Antibody Fv designs against the Ferrovum [ribosomal protein bS18]-alanine N-acetyltransferase

The binder covers one face of a helix on the Ferrovum [ribosomal protein bS18]-alanine N-acetyltransferase, along with the N-terminal strand, nearby loops and the C-terminal tail. All structures and binding effects here are inferred by computation, and none has been observed experimentally.

Target sequence: MAAFFRPLDEADLQSLCSIEQRCFPTPWSRHQLFESLQHHQGLGIQMAPEHPLLGYAFFITILEEAHLLNLAIDVPWQQQGWGQALLQAVIFHAQQQGASSLLLEVRAHHRAALSLYHGAGFERIGIRKGYYATAEGTREDAWVLRRSLLENPS

Starting Fv: VH: QVQLQQSGPELVRPGVSVKISCKGSGHTSTNQFIHWVRQSHVKSLEWIGVISLSGVYKNYNQRFKGKATMTVDKSSSTAYLELARLTSEDSAIYYCSRLELRGGQLSAYWGQGTTLTVSS VL: DIMLTQSPLSLPVSLGDQASISCRSSQGLLQKNGNNTLEWYLQKPGQSPKLLIYKASNRASGVPDRFSGSGSGTDFILKISRVEAEDLGVYYCFQSLLNSFTFGGGTKLEIK

The predicted pose of the binder on its target:
Amino acid sequence: MAAFFRPLDEADLQSLCSIEQRCFPTPWSRHQLFESLQHHQGLGIQMAPEHPLLGYAFFITILEEAHLLNLAIDVPWQQQGWGQALLQAVIFHAQQQGASSLLLEVRAHHRAALSLYHGAGFERIGIRKGYYATAEGTREDAWVLRRSLLENPS
Amino acid sequence: QVQLQQSGPELVRPGVSVKISCKGSGHTSTNQFIHWVRQSHVKSLEWIGVISLSGVYKNYNQRFKGKATMTVDKSSSTAYLELARLTSEDSAIYYCSRLELRGGQLSAYWGQGTTLTVSS
Amino acid sequence: DIMLTQSPLSLPVSLGDQASISCRSSQGLLQKNGNNTLEWYLQKPGQSPKLLIYKASNRASGVPDRFSGSGSGTDFILKISRVEAEDLGVYYCFQSLLNSFTFGGGTKLEIK
């Protein structure tokens, strides 16, 4: 499986909106995606340079800490290893930028995302009660996950 | 101290393939990233690509797609660079390199280099 | 590809001199977090390259403070305040802004 990674820009906004809508029960708005394109590092994943986006991530590294703000793989491409590859690309860039840890928030009941993150060595360090809205208008907790980017000394 | 040990020099004919290895001393994490770089008199240093030791992430310099293939053996934590359809333009010293992060400060470790000579 | 142009190609010095080496990028290297993705390496004769500077101005572990990096965006400078014999060799800049990384052509620091 060969993947093509590239930076995102404003021309990608419509594709991001479409994938976001398909992937999340309470998706980021067009405005939130646009703001993220302006203020964060956006990384796209495709099968090849001329192919459409199949997923994306937004992250930022500040001092010794990186934050994965959003990660999505479009529905037709899920469960095929693309999410794992994209997550490793984020980890690579965070390490290159000097981060010693990578943090994220994830819905407590998002089983596929939790499986991805735990399989990549993330551990829960906290809970934000009622952090996420649900499609039913209720609230869902966020799990705060952390992964060390430091080399194992043993 | 971390050391990267590369396979020995290669002298080969045009048109064949060669596979170069890079192995770290001691215990290495599967979350390590190995860069491949080559150095020739004509083009100096060129970045070839990066691979995770888990094998799930690879990023190639587009100029080396179809020429270079990066792989890992997870059980031995050894990275490999295979170069195909060699020409004299591929003659160079090939290096593997990895970064180490301590308290937000980066260090880089490089293998000793593998000299590849493609006779023309 | 992002091209990096170094100048001068050769820089003859006397020991104790200050030295300055320039690297110019065809695209801005400033990330949204305020960091420039520009590194400097030194390759001494017969050795592998060694990292000196990352993020344009941060010294790598074990690098003496006579080495300093500066610049932002497209124009970067490596300075050596007092050249010592161990500093001789070829200096390379390197960029890692996007998913395609490139080196400069090198600057040879050598004795007059």
């Amino acid at each position: 499986m060969a993947a093509f990674f590239r930076p995102l820009d404003e021309a990608d906004l419509q594709s991001l909106c479409s994938i976001e809508q398909r992937c999340f029960p309470t998706p980021w708005s067009r405005h939130q995606l646009f703001e993220s394109l302006q203020h964060h590092q956006g990384l796209g994943i495709q099968m090849a340079p001329e192919h459409p986006l199949l997923g994306y991530a937004f992250f930022i590294t500040i001092l010794e800490e990186a934050h994965l703000l959003n990660l999505a793989i479009d529905v037709p491409w899920q469960q095929q290893g693309w999410g794992q590859a994209l997550l490793q690309a984020v980890i690579f860039h965070a390490q290159q930028q000097g981060a010693s840890s990578l943090l994220l928030e994830v819905r407590a009941h998002h089983r596929a995302a939790l499986s991805l993150y735990h399989g990549a060595g993330f551990e829960r360090i906290g809970i934000r009660k009622g952090y996420y809205a649900t499609a039913e208008g209720t609230r869902e907790d966020a799990w705060v996950l952390r992964r060390s980017l430091l080399e194992n000394p043993s | 101290q971390v050391q990267l040990q590369q396979s020995g020099p290669e002298l080969v004919r045009p048109g064949v393939s060669v596979k170069i290895s890079c192995k770290g001393s001691g215990h290495t994490s599967t979350n390590q990233f190995i860069h491949w770089v080559r150095q020739s008199h004509v083009k100096s240093l060129e970045w070839i690509g990066v691979i995770s030791l888990s094998g799930v992430y690879k990023n190639y310099n587009q100029r080396f797609k179809g020429k270079a293939t990066m792989t890992v053996d997870k059980s031995s934590s050894t990275a490999y660079l295979e170069l195909a359809r060699l020409t004299s333009e591929d003659s160079a010293i090939y290096y593997c390199s990895r970064l180490e992060l301590r308290g937000g400060q980066l260090s880089a470790y490089w293998g000793q280099g593998t000299t590849l000579t493609v006779s023309s | 590809d992002i091209m990096l142009t170094q100048s001068p190609l050769s820089l003859p010095v006397s020991l104790g001199d200050q030295a300055s080496i320039s690297c110019r990028s065809s695209q801005g290297l400033l990330q949204k977090n305020g960091n420039n993705t520009l590194e400097w390496y030194l390759q001494k004769p017969g050795q592998s390259p060694k990292l000196l500077i990352y993020k344009a101005s941060n010294r790598a572990s074990g690098v003496p403070d006579r080495f300093s990096g500066s610049g932002s965006g497209t124009d970067f400078i490596l300075k050596i305040s007092r050249v010592e014999a161990e500093d001789l060799g070829v200096y390379y800049c390197f960029q890692s802004l996007l998913n395609s990384f490139t080196f400069g052509g090198g600057t040879k620091l050598e004795i007059k």

H: and L: mark the binder's heavy and light chains, and unprefixed residues belong to the target. Numbering is sequential along each chain. The covered helix spans Q84 to Q97, and R147 and E151 lie toward the tail. Each design is compared with the parent sequence, meaning the best one so far.

1. H:S52R/H:Y57N/L:F94L ranks far worse and is dropped. In the parent, H:Y57 of CDR-H2 lies against F5, Q88, A89 and F92, while H:S52 only grazes Q88 and L:F94 only grazes Q96. The design has no reliable modelled placement, so its new contacts are unknown. Trading a broad aromatic ring for a small amide is a plausible cause, though the mutations cannot be separated.

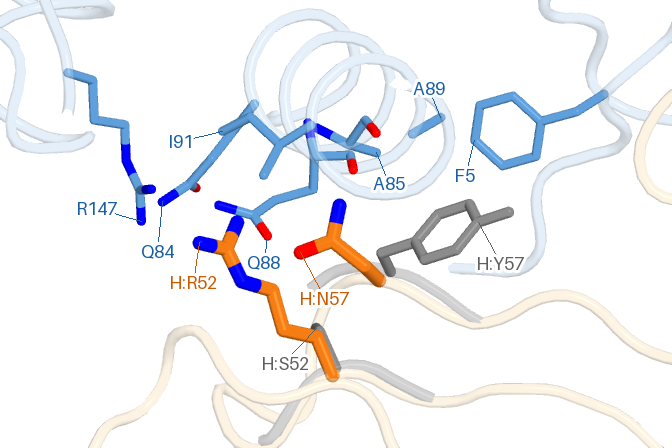
H:Y57N and H:S52R laid onto the parent's pose near F5, Q88 and A89, with old side chains gray, new ones orange and target residues blue. These views use one predicted model apiece and draw its polar contacts as dashes; only those that persist from model to model count as bonds in the text.

2. H:F33M/L:Q31T is predicted to bind much worse. The parent's H:F33, in CDR-H1, rests on I91, F92 and Q95, and L:Q31, in CDR-L1, meets Q97. Methionine is hydrophobic but lacks a rigid, flat face, and threonine has less reach than glutamine. Either change could matter, as the complex can no longer be modelled with confidence.

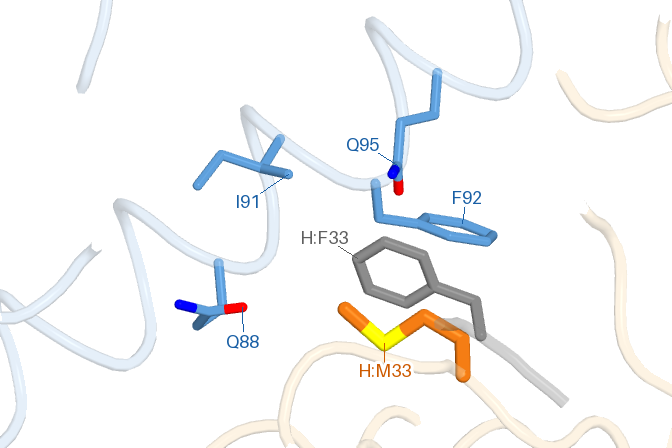
H:F33M beside Q88, I91, F92 and Q95.

3. H:S52N/H:G103P/H:L106I ranks better and becomes the parent sequence. H:N52 hydrogen-bonds to Q88, which serine hardly reached. In CDR-H3, H:P103 sits against L150, where glycine had no steady contact, and its ring may also stiffen the loop. H:I106 stays peripheral, brushing G98 instead of Q95 and Q96. Elsewhere, H:N59, H:Y60 and H:Q62 gain contact with the target's N-terminal segment, and H:L101 loses S100. The new hydrogen bond and nonpolar contact are reasonable explanations, but neither is tested alone.

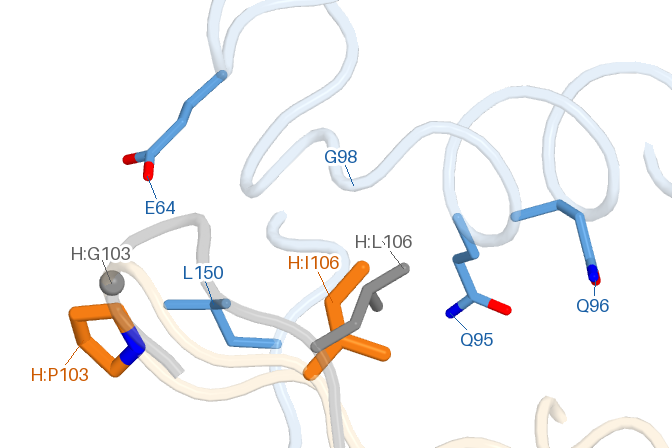
H:L106I and H:G103P with E64, Q95, Q96, G98 and L150.

4. With H:R102Y/H:G104N, predicted binding is sharply reduced. The parent's H:R102 skims L150, N152 and S154, and the backbone of H:G104 hydrogen-bonds to E64. Neither replacement keeps a steady contact, and the Fv takes a different pose. Glycine may permit a CDR-H3 shape that other residues disfavor.

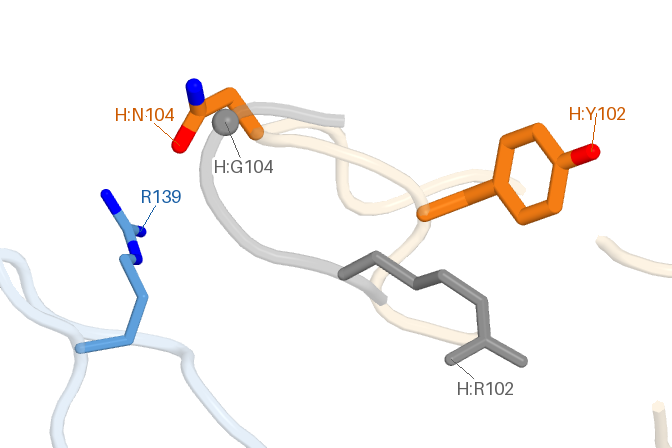
H:R102Y and H:G104N with R139, the old binder laid onto the new pose.

5. H:F33T/H:Y57F is predicted to be harmful. H:F57 keeps the tyrosine's contacts with F5, Q88, A89 and F92, whereas H:T33 retains F92 but loses I91 and Q95. H:I106 settles against G98, and H:N59 leaves F5. Reduced coverage of the helix by the smaller threonine is the likelier cause, although the missing tyrosine hydroxyl may contribute.

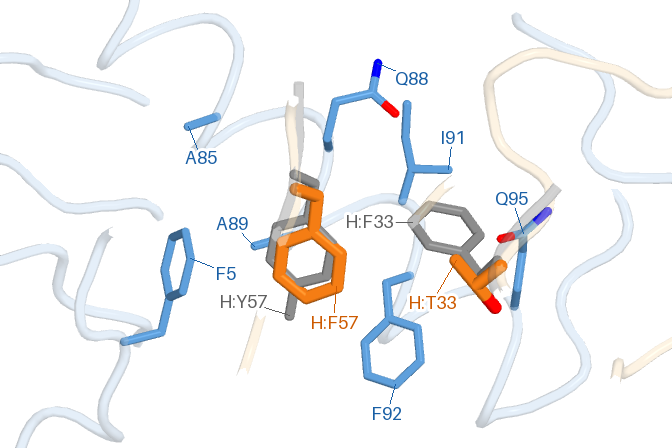
H:Y57F and H:F33T against F5, Q88, A89, I91, F92 and Q95.

6. H:F33A/H:L101M/L:K55T ranks far below the parent. Alanine removes the ring that covers I91, F92 and Q95. H:L101 normally touches Q95 and G98 and forms a backbone hydrogen bond with E151. L:K55, in CDR-L2, hydrogen-bonds to the backbone of Q97, which a short threonine probably cannot reach. No dependable pose emerges to show which change matters most.

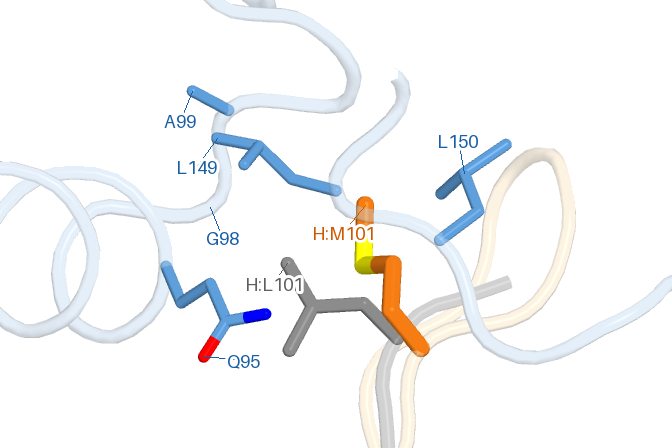
H:L101M laid onto the parent's pose near Q95, G98 and L150.

7. H:F33S/H:V56P/H:Y57F is predicted to bind far worse, and its placement is uncertain. H:F57 preserved its contacts in design 5, so suspicion falls mainly on the other mutations. Serine is small and polar for the H:F33 site, and proline may distort CDR-H2 where H:V56 leans on Q84 and Q88.

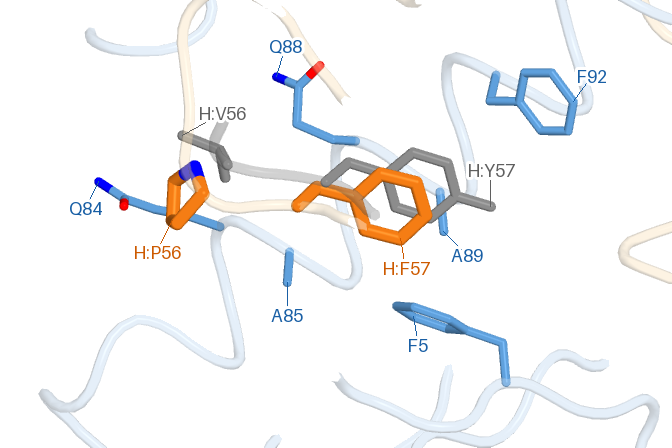
H:Y57F and H:V56P laid onto the parent's pose near F5, Q84, Q88 and F92.

8. For H:N31E/H:Y57N/H:G104K, predicted binding is greatly reduced. The parent's H:N31, in CDR-H1, hydrogen-bonds to R147, and glutamate could in principle pair with that arginine. However, the design also removes the H:Y57 ring and the glycine that bonds to E64. Without a credible pose, the glutamate's own effect stays unknown.

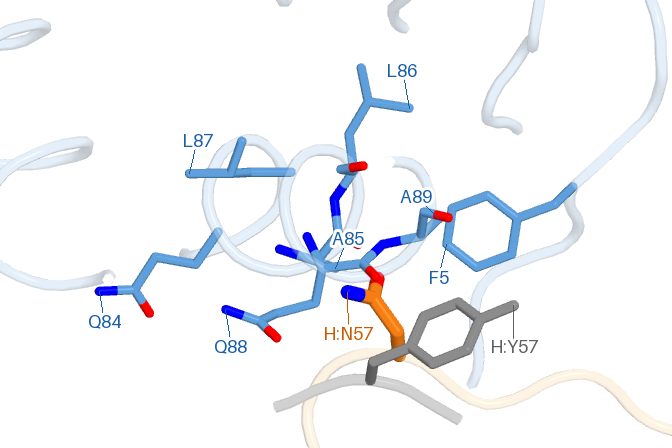
H:Y57N laid onto the parent's pose near F5, A85, Q88 and A89.

9. H:F33Y/H:G104L/L:L98R ranks much worse. Tyrosine keeps the ring but brings a hydroxyl to the largely nonpolar I91/F92 patch. Leucine restricts the backbone at H:G104, and arginine puts a charge where L:L98 of CDR-L3 rests on P7. The Fv cannot be placed reliably, so this does not establish that tyrosine alone is harmful.

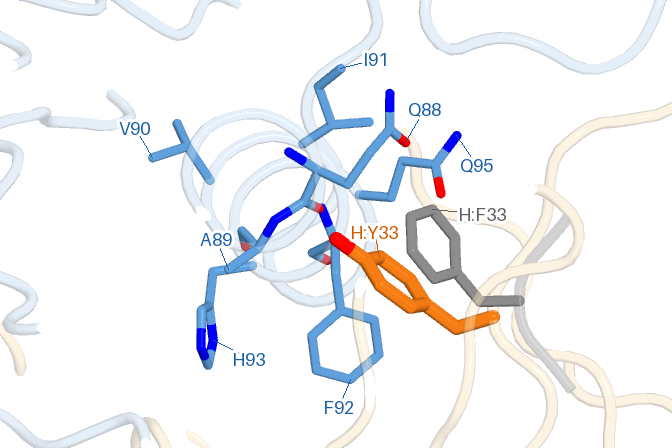
H:F33Y laid onto the parent's pose near I91, F92 and Q95.

10. H:F33K/H:Y57W/L:N99F is predicted to be very harmful, leaving the pose unresolved. Lysine brings a charge to the I91/F92 patch, and tryptophan may be too bulky for the tyrosine's site by F5 and A89. In CDR-L3, phenylalanine cannot reproduce a side-chain hydrogen bond, and L:N99 bonds to the backbone of F5.

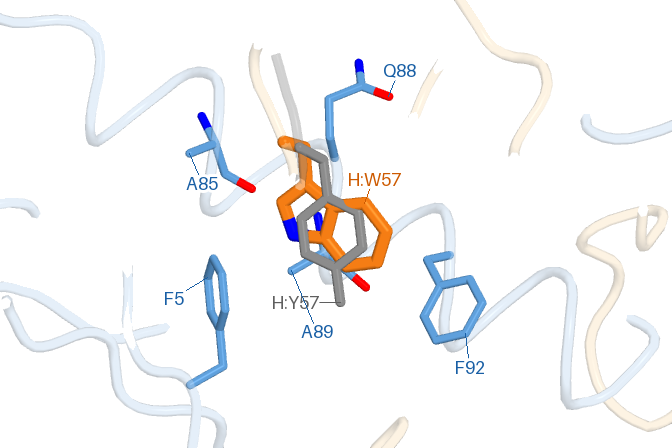
H:Y57W laid onto the parent's pose near F5, Q88, A89 and F92.

11. L:F94R/L:F101D leaves predicted binding essentially unchanged, and the parent is kept. Both positions are in CDR-L3. Neither residue at L:94 has a steady target contact, while L:D101 gives up the phenylalanine's contact with F92. That contact appears dispensable, perhaps because the heavy chain also covers F92. The result does not establish whether the Fv would fold as well with these charges.

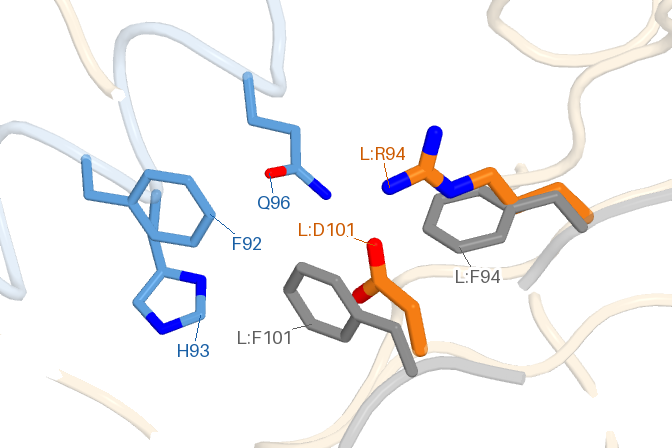
L:F101D and L:F94R near F92, H93 and Q96.

12. L:Q31E/L:N99S ranks far worse, with no trustworthy model of the complex. Glutamate adds a charge where L:Q31 meets Q97, with no evident positive partner. Serine may be too short to keep the asparagine's packing and hydrogen bond with F5. Modest as both mutations look, the pair is poorly tolerated.

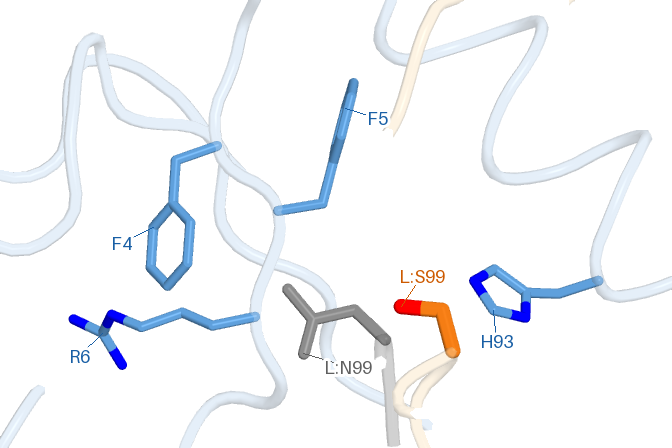
L:N99S laid onto the parent's pose near F4, F5, R6 and H93.

13. H:L99G/H:E100P/H:L101V is predicted to bind much worse. In this stretch of CDR-H3, glycine loses the leucine's contact with Q96. H:P100 touches Q95 and removes a negative charge that sat near E151. H:V101, however, only brushes E151, giving up the backbone hydrogen bond and the contacts with Q95 and G98. H:P103 shifts from L150 to G98 and H:I106 meets Q96, while H:N59 loses F5 and L:N33 loses I60. Reshaping the loop appears to cost more than any relief of charge repulsion returns.

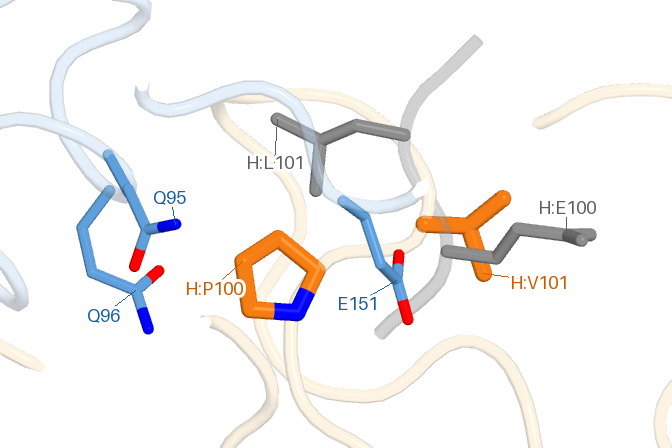
H:L101V and H:E100P with Q95, Q96 and E151, the old binder laid onto the new pose.

14. With H:N31D/L:N99E, predicted binding is improved, and this design becomes the parent sequence. H:D31 stays against R147 and replaces the neutral hydrogen bond with a salt bridge. L:E99 gives up the bond to the F5 backbone but reaches farther, lying against F5, R6 and L43 and hydrogen-bonding to H93. H:N59 loses its F5 contact. Both acids sit near basic side chains, which plausibly explains the gain, though their shares are unknown.

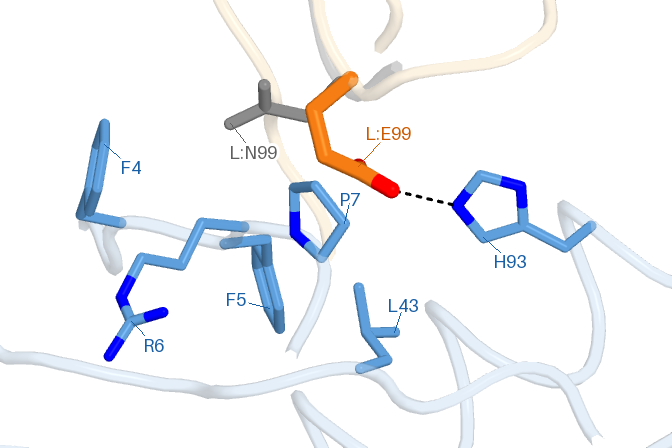
L:N99E among F5, R6, L43 and H93.

15. H:D31M/H:Y57D/L:S96N ranks far worse than the new parent. Methionine cannot form the salt bridge with R147, and aspartate puts a small charged group where the H:Y57 ring covers F5, A89 and F92. L:S96, in CDR-L3, has only marginal contact with Q96. The predicted placement is unreliable, so the first two mutations are suspects on chemical grounds only.

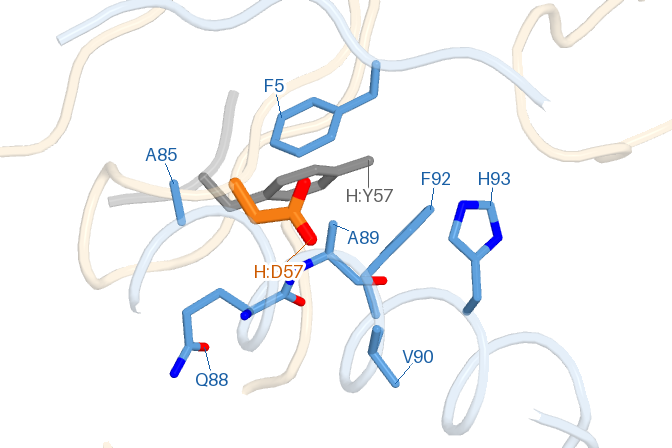
H:Y57D laid onto the parent's pose near F5, Q88, A89 and F92.

The best design overall is design 14, which carries H:N31D/H:S52N/H:G103P/H:L106I/L:N99E. It ranks far better than the starting Fv, and its interface is predicted with confidence.

Final Fv: VH: QVQLQQSGPELVRPGVSVKISCKGSGHTSTDQFIHWVRQSHVKSLEWIGVINLSGVYKNYNQRFKGKATMTVDKSSSTAYLELARLTSEDSAIYYCSRLELRPGQISAYWGQGTTLTVSS VL: DIMLTQSPLSLPVSLGDQASISCRSSQGLLQKNGNNTLEWYLQKPGQSPKLLIYKASNRASGVPDRFSGSGSGTDFILKISRVEAEDLGVYYCFQSLLESFTFGGGTKLEIK

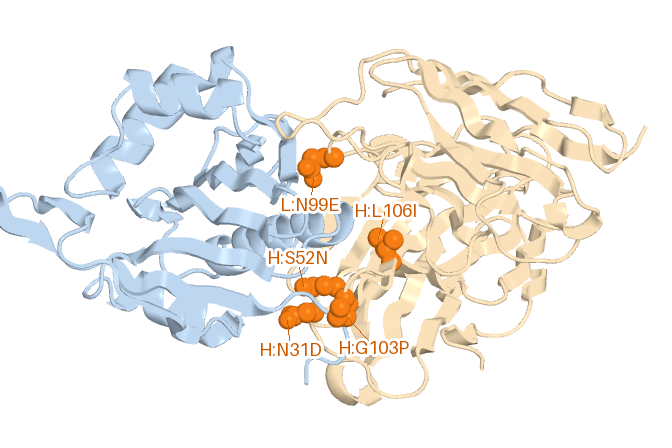
The whole final complex, with the target pale blue, the binder pale orange and side chains that differ from the start as orange spheres.

The predictions favor an aromatic core on the target helix, with phenylalanine at H:33 over I91, F92 and Q95 and tyrosine at H:57 over F5, Q88, A89 and F92. Every design that replaces either ranks worse, although always alongside other mutations. H:H35 and H:V50 add to the cover of F92, while the contribution of L:F101 seems optional.

Around that core, the models favor matched polar partners: an amide at H:52 for Q88, aspartate at H:31 for R147, and glutamate at L:99 for H93 and the surface by R6. The best design also retains the salt bridge from H:R98 to E151 and the hydrogen bonds from L:K32, L:N33 and L:K55 to the target backbone. In CDR-H3, the favored residues are leucines at H:99 and H:101, proline at H:103 against L150, and glycine at H:104.

The predictions argue against small or charged substitutes for the heavy-chain aromatic pair, wholesale reshaping of CDR-H3 and, more tentatively, replacing L:Q31. They favor added charge where the target offers a complementary side chain within reach.